# Shaping an antibody against ferrous iron transport protein A

The starting design is an antibody Fv, with a heavy chain (HC) and a light chain (LC), modelled against ferrous iron transport protein A from Comamonadaceae. All structures and outcomes here are computed, so every effect on binding is a prediction.

Target: MRIHPEPLTTPSAAESSLSDLDVGVVGVVTRLQMPDAAAERGRVARLLELGFLPGETVRVLARGPAGGEPLAVRVGDATFALRSHEAQHVRVARLGDIHR

Starting design: VH: DVQLQESGPSLVKPSQTLSLTCSVTGDSITNEIWSWIRKFPGNRLEYMGYVTGDGSTGYNPSLKSRISITRDTSKNQYYLDLNSVTTEDTATYYCANMKGVYWGQGTLVTVSA VL: DIVLTQSPATLSVTPGNSVSLSCRASQSVLSLLHWYQQKSHESPRLLIKYGKKTLSGIPSRFSGSGSGTDFTLSINSVETEDFGMYFCQQVLNFPRTFGGGTKLEIK

The predicted pose of the binder on its target:
């Protein structure tokens, strides 16, 4: 007998910002949010160079004290400190085994 | 050695639900994001949506009211359900990982009275 | 949605000659563009990821270039096994979108 869990009715907007990912939760990059202003595209280009690519796994390892910044973020084998306004350009969905 | 294989009916009547299974071997489906993509007659490709191992999904807005993508981690399978099909849903359906590295062989589904 | 326009729709070439396939995006996708090959009766095969990075096992005659809105797939010295469809895909924004394809055929 095939058991289908009820689908989580999570529309495309159910993805969240990396800046909102709880510490210890494994996420995966779904896309990058382009800023409207062309002058700000450098932030997204830098995130790509650091390895925040669609399909890559990410996690927030720690948050700074008051304010929750910077975020210590792991992508692949590397760790970076990001501010929330940088991290918000990275859109993520939760991976199925969030307690790994 | 990751392999994907689609299975399901090749003929579906209009207004019914098109249901397909993707079986994944060589890796746990909890380790990646998994996609459904279809190719219409005339070589137009459409990204339909994805599911993660915890069941999070993203759907193409053109299909949002009709599409459901689910998974069963114990069977290492994920599924496509497309409701209320018409002849315009006739296509070859592929399962693939979101990175586009692993693809199933594709299955032609014809929607016809 | 980001629209990808591939040109030409069909490209006829004699084996041994070189070709370039174009993909133009309706807005910048930075480097987040993939190229696939699809031969008759086969699934798509990822050739180039992120504009220019060739996947393992892809012959060196395939290369990608471009960024932003204009991308090119080059095939140096086309071989008979290269005939088929070529698609670009942007992976910057959701939904991901594909170009309409270029058919590479024998002249």
């Amino acid at each position: 007998m095939r058991i289908h869990p009820e689908p989580l009715t999570t529309p495309s907007a159910a993805e969240s910002s990396l800046s909102d990912l709880d510490v210890g939760v494994v996420g995966v990059v779904t896309r990058l949010q382009m800023p409207d202003a062309a002058a700000e595209r450098g932030r997204v280009a830098r995130l790509l160079e650091l390895g925040f690519l669609p399909g890559e796994t990410v996690r927030v390892l720690a948050r700074g004290p008051a304010g929750g910044e910077p975020l210590a973020v792991r992508v692949g084998d590397a760790t970076f400190a990001l501010r929330s306004h940088e991290a918000q350009h990275v859109r993520v969905a939760r991976l199925g085994d969030i307690h790994r | 050695d990751v392999q994907l294989q689609e299975s399901g009916p090749s003929l579906v009547k209009p207004s019914q639900t098109l249901s397909l299974t993707c079986s994944v071997t060589g890796d746990s489906i909890t380790n990646e994001i998994w996609s459904w993509i279809r190719k219409f007659p005339g070589n137009r490709l459409e990204y339909m949506g994805y599911v993660t191992g915890d069941g999070s999904t993203g759907y193409n807005p053109s299909l949002k009211s009709r599409i459901s993508i689910t998974r069963d981690t114990s069977k290492n399978q994920y599924y496509l359900d497309l409701n209320s099909v018409t002849t315009e849903d006739t296509a070859t359906y592929y399962c693939a990982n979101m990175k586009g590295v692993y693809w199933g062989q594709g299955t032609l589904v014809t929607v016809s009275a | 949605d980001i629209v990808l326009t591939q040109s030409p729709a069909t490209l006829s070439v004699t084996p041994g000659n070189s070709v370039s396939l174009s993909c133009r995006a309706s807005q910048s996708v930075l480097s987040l563009l993939h190229w696939y090959q699809q031969k008759s009766h086969e699934s798509p095969r990822l050739l180039i990821k992120y504009g220019k990075k060739t996947l393992s096992g892809i012959p060196s005659r395939f290369s990608g270039s471009g960024s932003g809105t204009d991308f090119t797939l080059s095939i140096n010295s086309v071989e008979t096994e290269d005939f088929g469809m070529y698609f670009c895909q942007q992976v910057l924004n959701f939904p991901r979108t594909f170009g309409g394809g270029t058919k590479l055929e024998i002249k």

Numbering runs sequentially along each chain. The HC loops lie across target strands at Val28, Thr30 and Arg94, while the HC framework meets the target's N-terminal stretch. The LC covers target Leu32, Met34, Leu53 and Pro54 and reaches a helix at Val44 and Leu48. Each round mutates the template, the best design so far, and is judged against it.

## 1. HC position 56

HC Ser56, in CDR-H2, grazes target Ala93 and Arg94. What happens on changing Ser56 to Trp?

The variant ranks worse and has no reliable pose. The bulky indole may be hard to accommodate here.

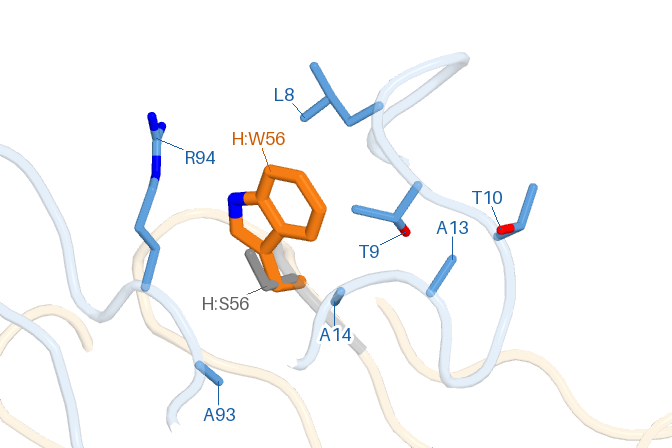
HC Ser56 to Trp near target Ala93 and Arg94, with the old side chain gray, the new one orange and target residues blue. Here and below, any dashes link polar atoms that lie close in one sampled model; a bond that most other predictions lack is treated as absent in the text.

## 2. HC 56 with LC 32 and 50

Besides that light touch from HC Ser56, LC Leu32 packs against target Leu32, Leu48 and Pro54, and LC Tyr50 against target Leu53. How do HC Ser56 to Thr, LC Leu32 to Asn and LC Tyr50 to Lys fare together?

Computed binding goes down sharply, with no dependable pose. Polar side chains probably suit this hydrophobic patch poorly, though no single mutation can be blamed.

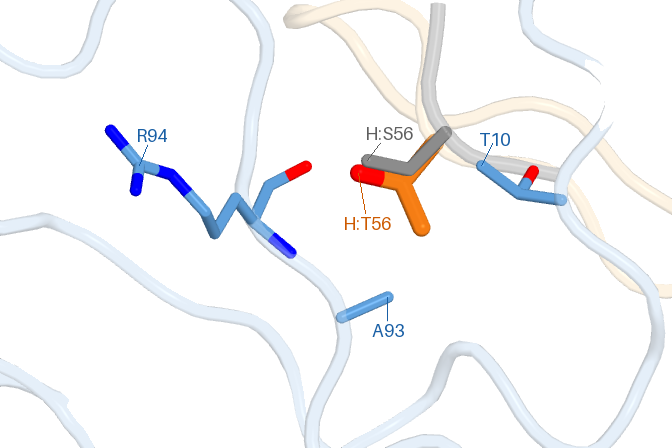
HC Ser56 to Thr, overlaid on the earlier pose near target Thr10, Ala93 and Arg94.

## 3. HC position 33

HC Ile33, in CDR-H1, rests on target Val28. What does Ile33 to Phe do?

It brings a large predicted loss and leaves the pose uncertain. The ring may not fit this arrangement of the chains.

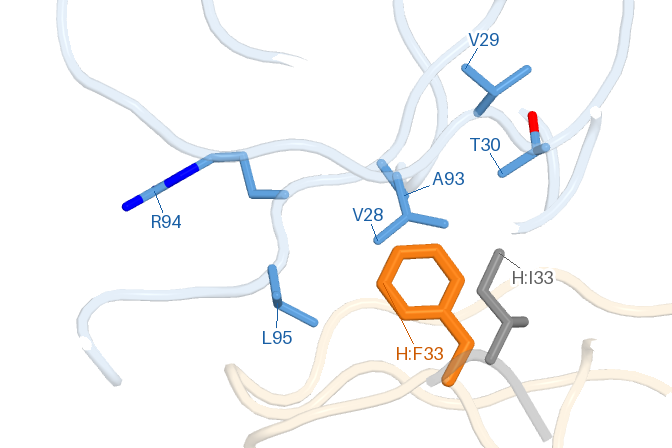
HC Ile33 to Phe beside target Val28, Thr30 and Leu95.

## 4. HC 57 with LC 30 and 96

HC Thr57 has no steady contact, LC Leu30 packs against target Met34, Val44 and Leu48, and LC Arg96 brushes target Pro54. What follows from HC Thr57 to Tyr, LC Leu30 to Gly and LC Arg96 to Asn?

The design ranks far worse, without a trustworthy pose. Glycine removes a side chain that reached the helix, a plausible cost that cannot be separated from the other mutations.

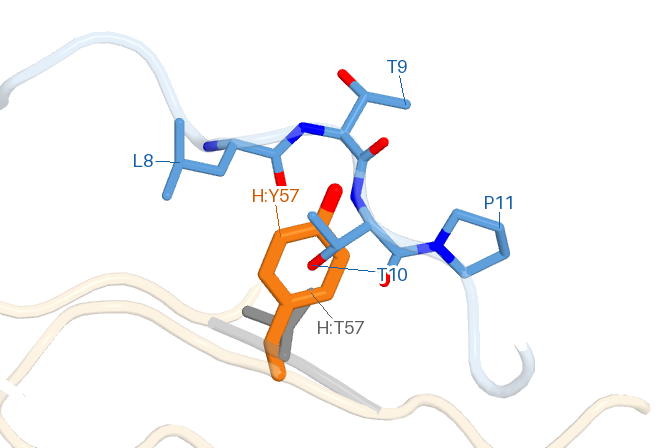
HC Thr57 to Tyr, overlaid on the earlier pose near target Leu8, Thr9, Thr10 and Pro11.

## 5. LC position 30

LC Leu30, in CDR-L1, sits against target Met34, Val44 and Leu48. How does Leu30 to Phe compare?

Computed binding goes up, and this becomes the template. The ring keeps those partners and adds Ala45, perhaps covering the nonpolar helix face more fully. Elsewhere, HC Tyr50, Thr52 and Thr70 lose their packing against target Thr30, Leu95 and Pro7, respectively.

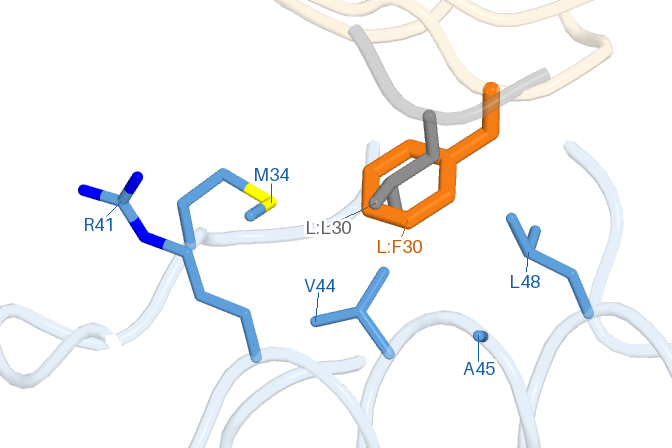
LC Leu30 to Phe among target Met34, Val44, Ala45 and Leu48.

## 6. HC position 53

HC Gly53, in CDR-H2, only skims target Leu95. What comes of Gly53 to Tyr?

The modelled interface deteriorates badly. The tyrosine packs against target Arg94, Leu95 and Gly96, but the pose shifts. HC Tyr50 and Met98 pick up target Ala14 and Thr30, while HC Thr52 loses its hydrogen bond to the Arg94 backbone and HC Asp54 its packing on that residue. A side chain here seems to displace the loop.

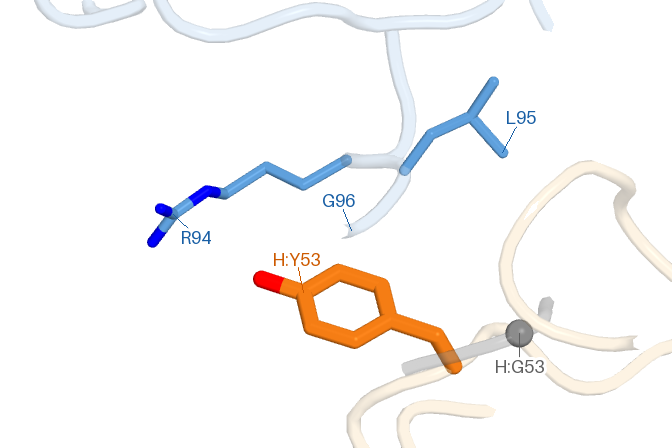
HC Gly53 to Tyr beside target Arg94, Leu95 and Gly96.

## 7. HC position 33

HC Ile33 still lies on target Val28. How does Ile33 to Phe behave now that the template carries LC Phe30?

Again it ranks far worse, with no reliable pose. The LC mutation apparently does not help the ring fit.

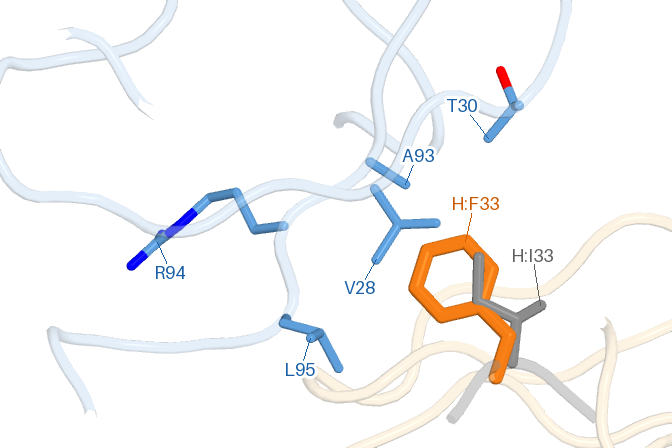
HC Ile33 to Phe near target Val28, Ala93, Arg94 and Leu95.

## 8. HC 54 and 98 with LC 96

HC Asp54 lies against target Arg94, HC Met98 grazes target Thr30, and LC Arg96 brushes target Thr30, Pro54 and Gly55. What about HC Asp54 to Gln, HC Met98 to His and LC Arg96 to Tyr?

The combination is expected to reduce affinity greatly, and its pose is unresolved. Removing the negative charge beside Arg94 may contribute.

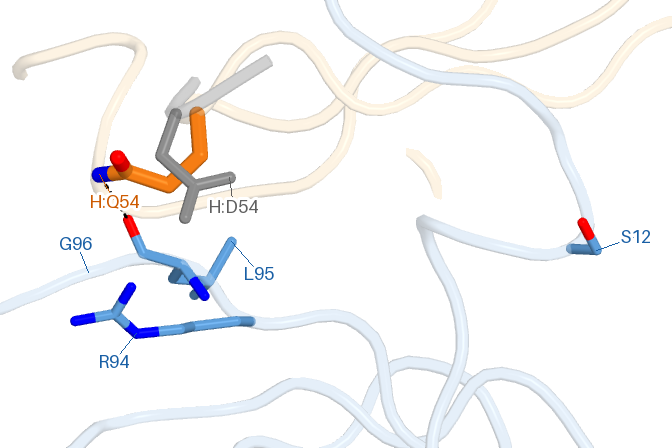
HC Asp54 to Gln near target Ser12, Arg94 and Leu95.

## 9. HC position 58

HC Gly58, in CDR-H2, makes no lasting contact with the target. What does Gly58 to Ile change?

The result is a large predicted gain and a new template. Isoleucine packs against target loop residues Ala14 and Glu15. HC Tyr50 regains target Thr30, although HC Thr52 loses its hydrogen bond to the Arg94 backbone. The branched side chain may fill a gap or steady its own strand.

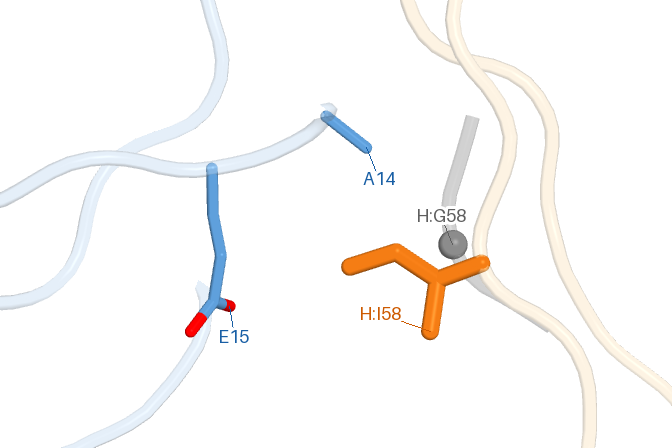
HC Gly58 to Ile beside target Ala14 and Glu15.

## 10. HC position 58

HC Ile58 now meets target Ala14 and Glu15. Does Ile58 to Val matter?

Computed binding holds about level, and isoleucine stays. Valine only grazes Ala14, which suggests that having a branched side chain matters more than reaching Glu15.

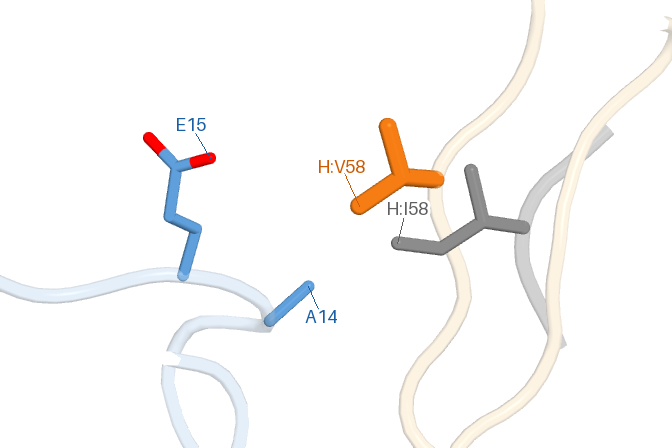
HC Ile58 to Val beside target Ala14 and Glu15.

## 11. LC position 30

LC Phe30 covers target Met34, Val44, Ala45 and Leu48. What happens on reversing it, Phe30 to Leu?

The variant ranks about the same, and the template keeps phenylalanine. Leucine retains only Met34 and Leu48, so the ring's earlier advantage seems to depend on the surrounding design.

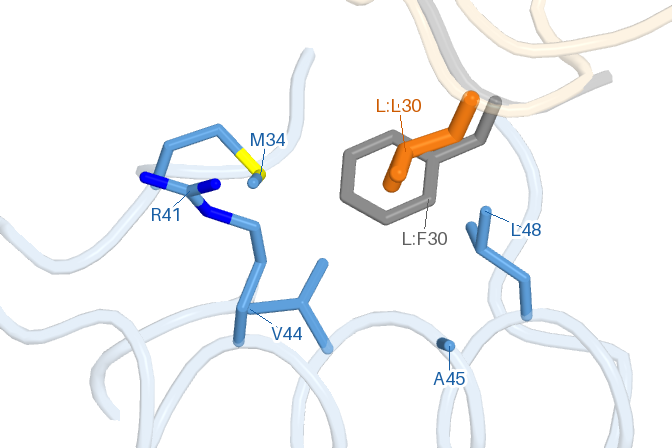
LC Phe30 to Leu among target Met34, Val44, Ala45 and Leu48.

## 12. LC position 50

LC Tyr50, in CDR-L2, packs against target Leu53 and hydrogen-bonds to the backbone of Pro54. How does Tyr50 to Leu fare?

Computed binding goes down. Leucine scarcely reaches Leu53 and has no hydroxyl for the hydrogen bond, so hydrophobicity alone appears insufficient.

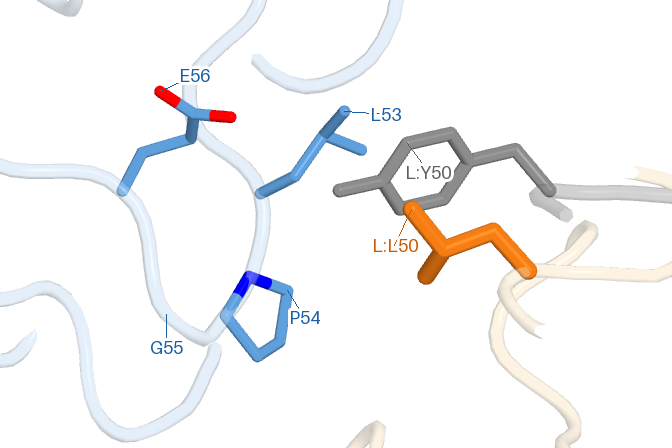
LC Tyr50 to Leu beside target Leu53, Pro54 and Gly55.

## 13. HC 33 with LC 33 and 93

HC Ile33 touches target Val28, LC Leu33 has no steady contact, and LC Asn93 hydrogen-bonds to target Arg31. What do HC Ile33 to Phe, LC Leu33 to Val and LC Asn93 to Asp do together?

The modelled interface improves, and all three enter the template. In a shifted pose, HC Phe33 spans target Val28, Ala93, Arg94 and Leu95, and LC Asp93 forms a salt bridge with Arg31. LC Val33 makes no steady contact, and HC Ile58 lets go of target Glu15.

Phenylalanine alone brought large predicted losses on earlier templates. Its new partners or HC Ile58 may let it fit, but no mutation can take sole credit.

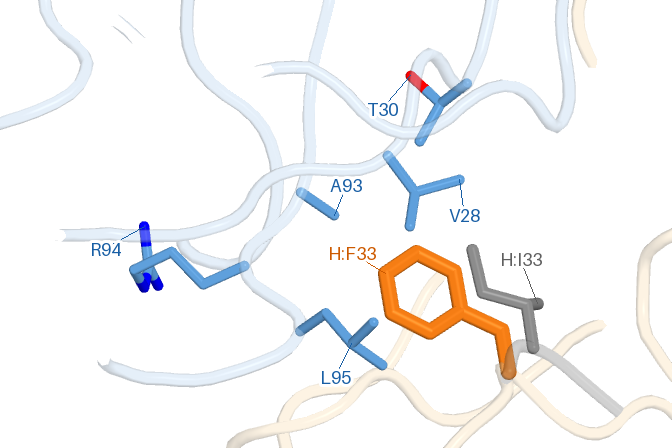
HC Ile33 to Phe among target Val28, Ala93, Arg94 and Leu95.

## 14. HC position 98

HC Met98, in CDR-H3, lightly touches target Val28, Val29 and Gly55. What is the effect of Met98 to Leu?

Predicted affinity hardly moves, so methionine remains. Leucine brushes only Val28, suggesting that these glancing contacts contribute little.

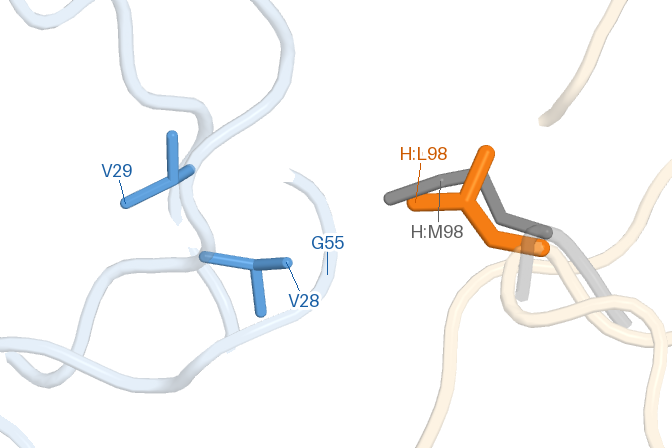
HC Met98 to Leu near target Val28, Val29 and Gly55.

## 15. HC 53 and 98 with LC 50

HC Gly53 now shares a backbone hydrogen bond with target Arg94. HC Met98 keeps its glancing contacts, and LC Tyr50 holds target Leu53 and Pro54. Where do HC Gly53 to Ile, HC Met98 to Val and LC Tyr50 to Lys lead?

They give a large predicted loss and a different pose. HC Ile53 packs against target Val28, Ala93 and Leu95, and HC Val98 against Pro54. LC Lys50 lies on target Glu49 and hydrogen-bonds to its backbone. These contacts apparently cannot replace the bonds to Arg94 and Pro54.

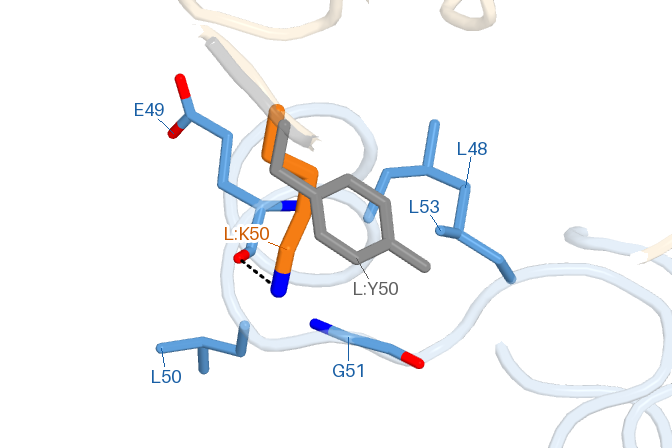
LC Tyr50 to Lys near target Leu48, Glu49 and Leu53, with the old binder overlaid on the new pose.

## 16. HC 33 and 53 with LC 92

HC Phe33 covers target Val28 and Ala93 through Leu95, and HC Gly53 bonds to the Arg94 backbone. LC Leu92 pairs its backbone with target Leu32 and packs against Met34. How do HC Phe33 to Asn, HC Gly53 to Leu and LC Leu92 to Phe turn out?

The variant ranks far worse and finds no convincing pose. Lost ring packing or crowding at either backbone bond could be responsible.

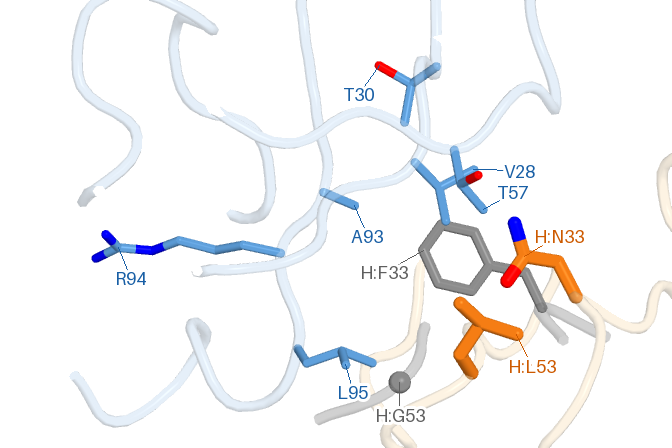
HC Phe33 to Asn and Gly53 to Leu near target Val28, Ala93, Arg94 and Leu95.

## 17. HC positions 33, 50 and 53

HC Phe33 and Gly53 hold those same contacts, and HC Tyr50 rests on target Thr30. What results from Phe33 to His, Tyr50 to Asn and Gly53 to Asn?

Computed binding falls steeply, and the pose is uncertain. Smaller, more polar residues may cover the strands poorly, and the glycine is again gone, but the effects cannot be separated.

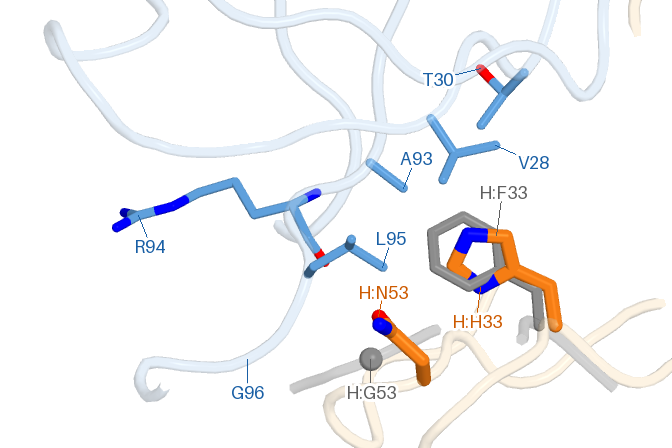
HC Phe33 to His and Gly53 to Asn near target Val28, Thr30, Arg94 and Leu95.

## What this target wants

The best design comes from round 13. It carries HC Ile33 to Phe and Gly58 to Ile, plus LC Leu30 to Phe, Leu33 to Val and Asn93 to Asp. It ranks far better than the start and has a confidently predicted interface.

Final design: VH: DVQLQESGPSLVKPSQTLSLTCSVTGDSITNEFWSWIRKFPGNRLEYMGYVTGDGSTIYNPSLKSRISITRDTSKNQYYLDLNSVTTEDTATYYCANMKGVYWGQGTLVTVSA VL: DIVLTQSPATLSVTPGNSVSLSCRASQSVFSLVHWYQQKSHESPRLLIKYGKKTLSGIPSRFSGSGSGTDFTLSINSVETEDFGMYFCQQVLDFPRTFGGGTKLEIK

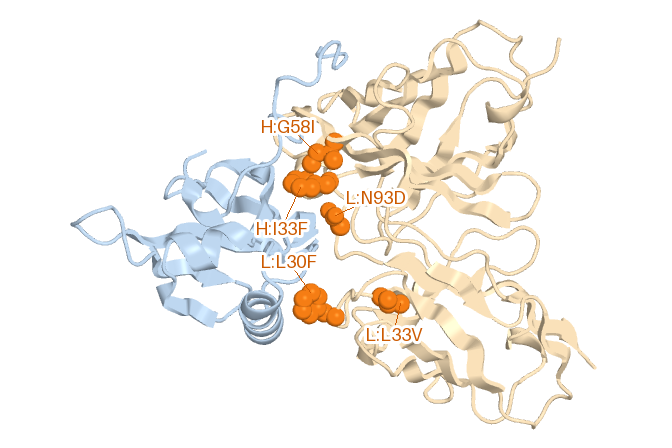
The whole final complex, with the target pale blue, the binder pale orange and side chains that differ from the start as orange spheres.

On the LC, the predictions favor hydrophobic side chains at 30, 32, 91 and 92, covering target Met34, Leu48 and Pro54. Phe or Leu serves at 30 once HC Ile58 is present. Tyrosine suits LC 50, where it offers both packing and a hydrogen bond.

On the HC, they favor Ile or Val at 58, though its direct contacts fade in the final model, and glycine at 53, close to the target Arg94 backbone. HC Tyr50 covers target Thr30, while Phe at HC 33 is favored only in the final combination. Acidic HC Asp54 and LC Asp93 pair with target Arg94 and Arg31, although neither is tested alone.

The predictions argue against Trp at HC 56, against replacing LC Tyr50, and against a side chain at HC 53. Less firmly, since the evidence comes from combined mutations, they discourage trading the interface's hydrophobic residues for polar ones or glycine.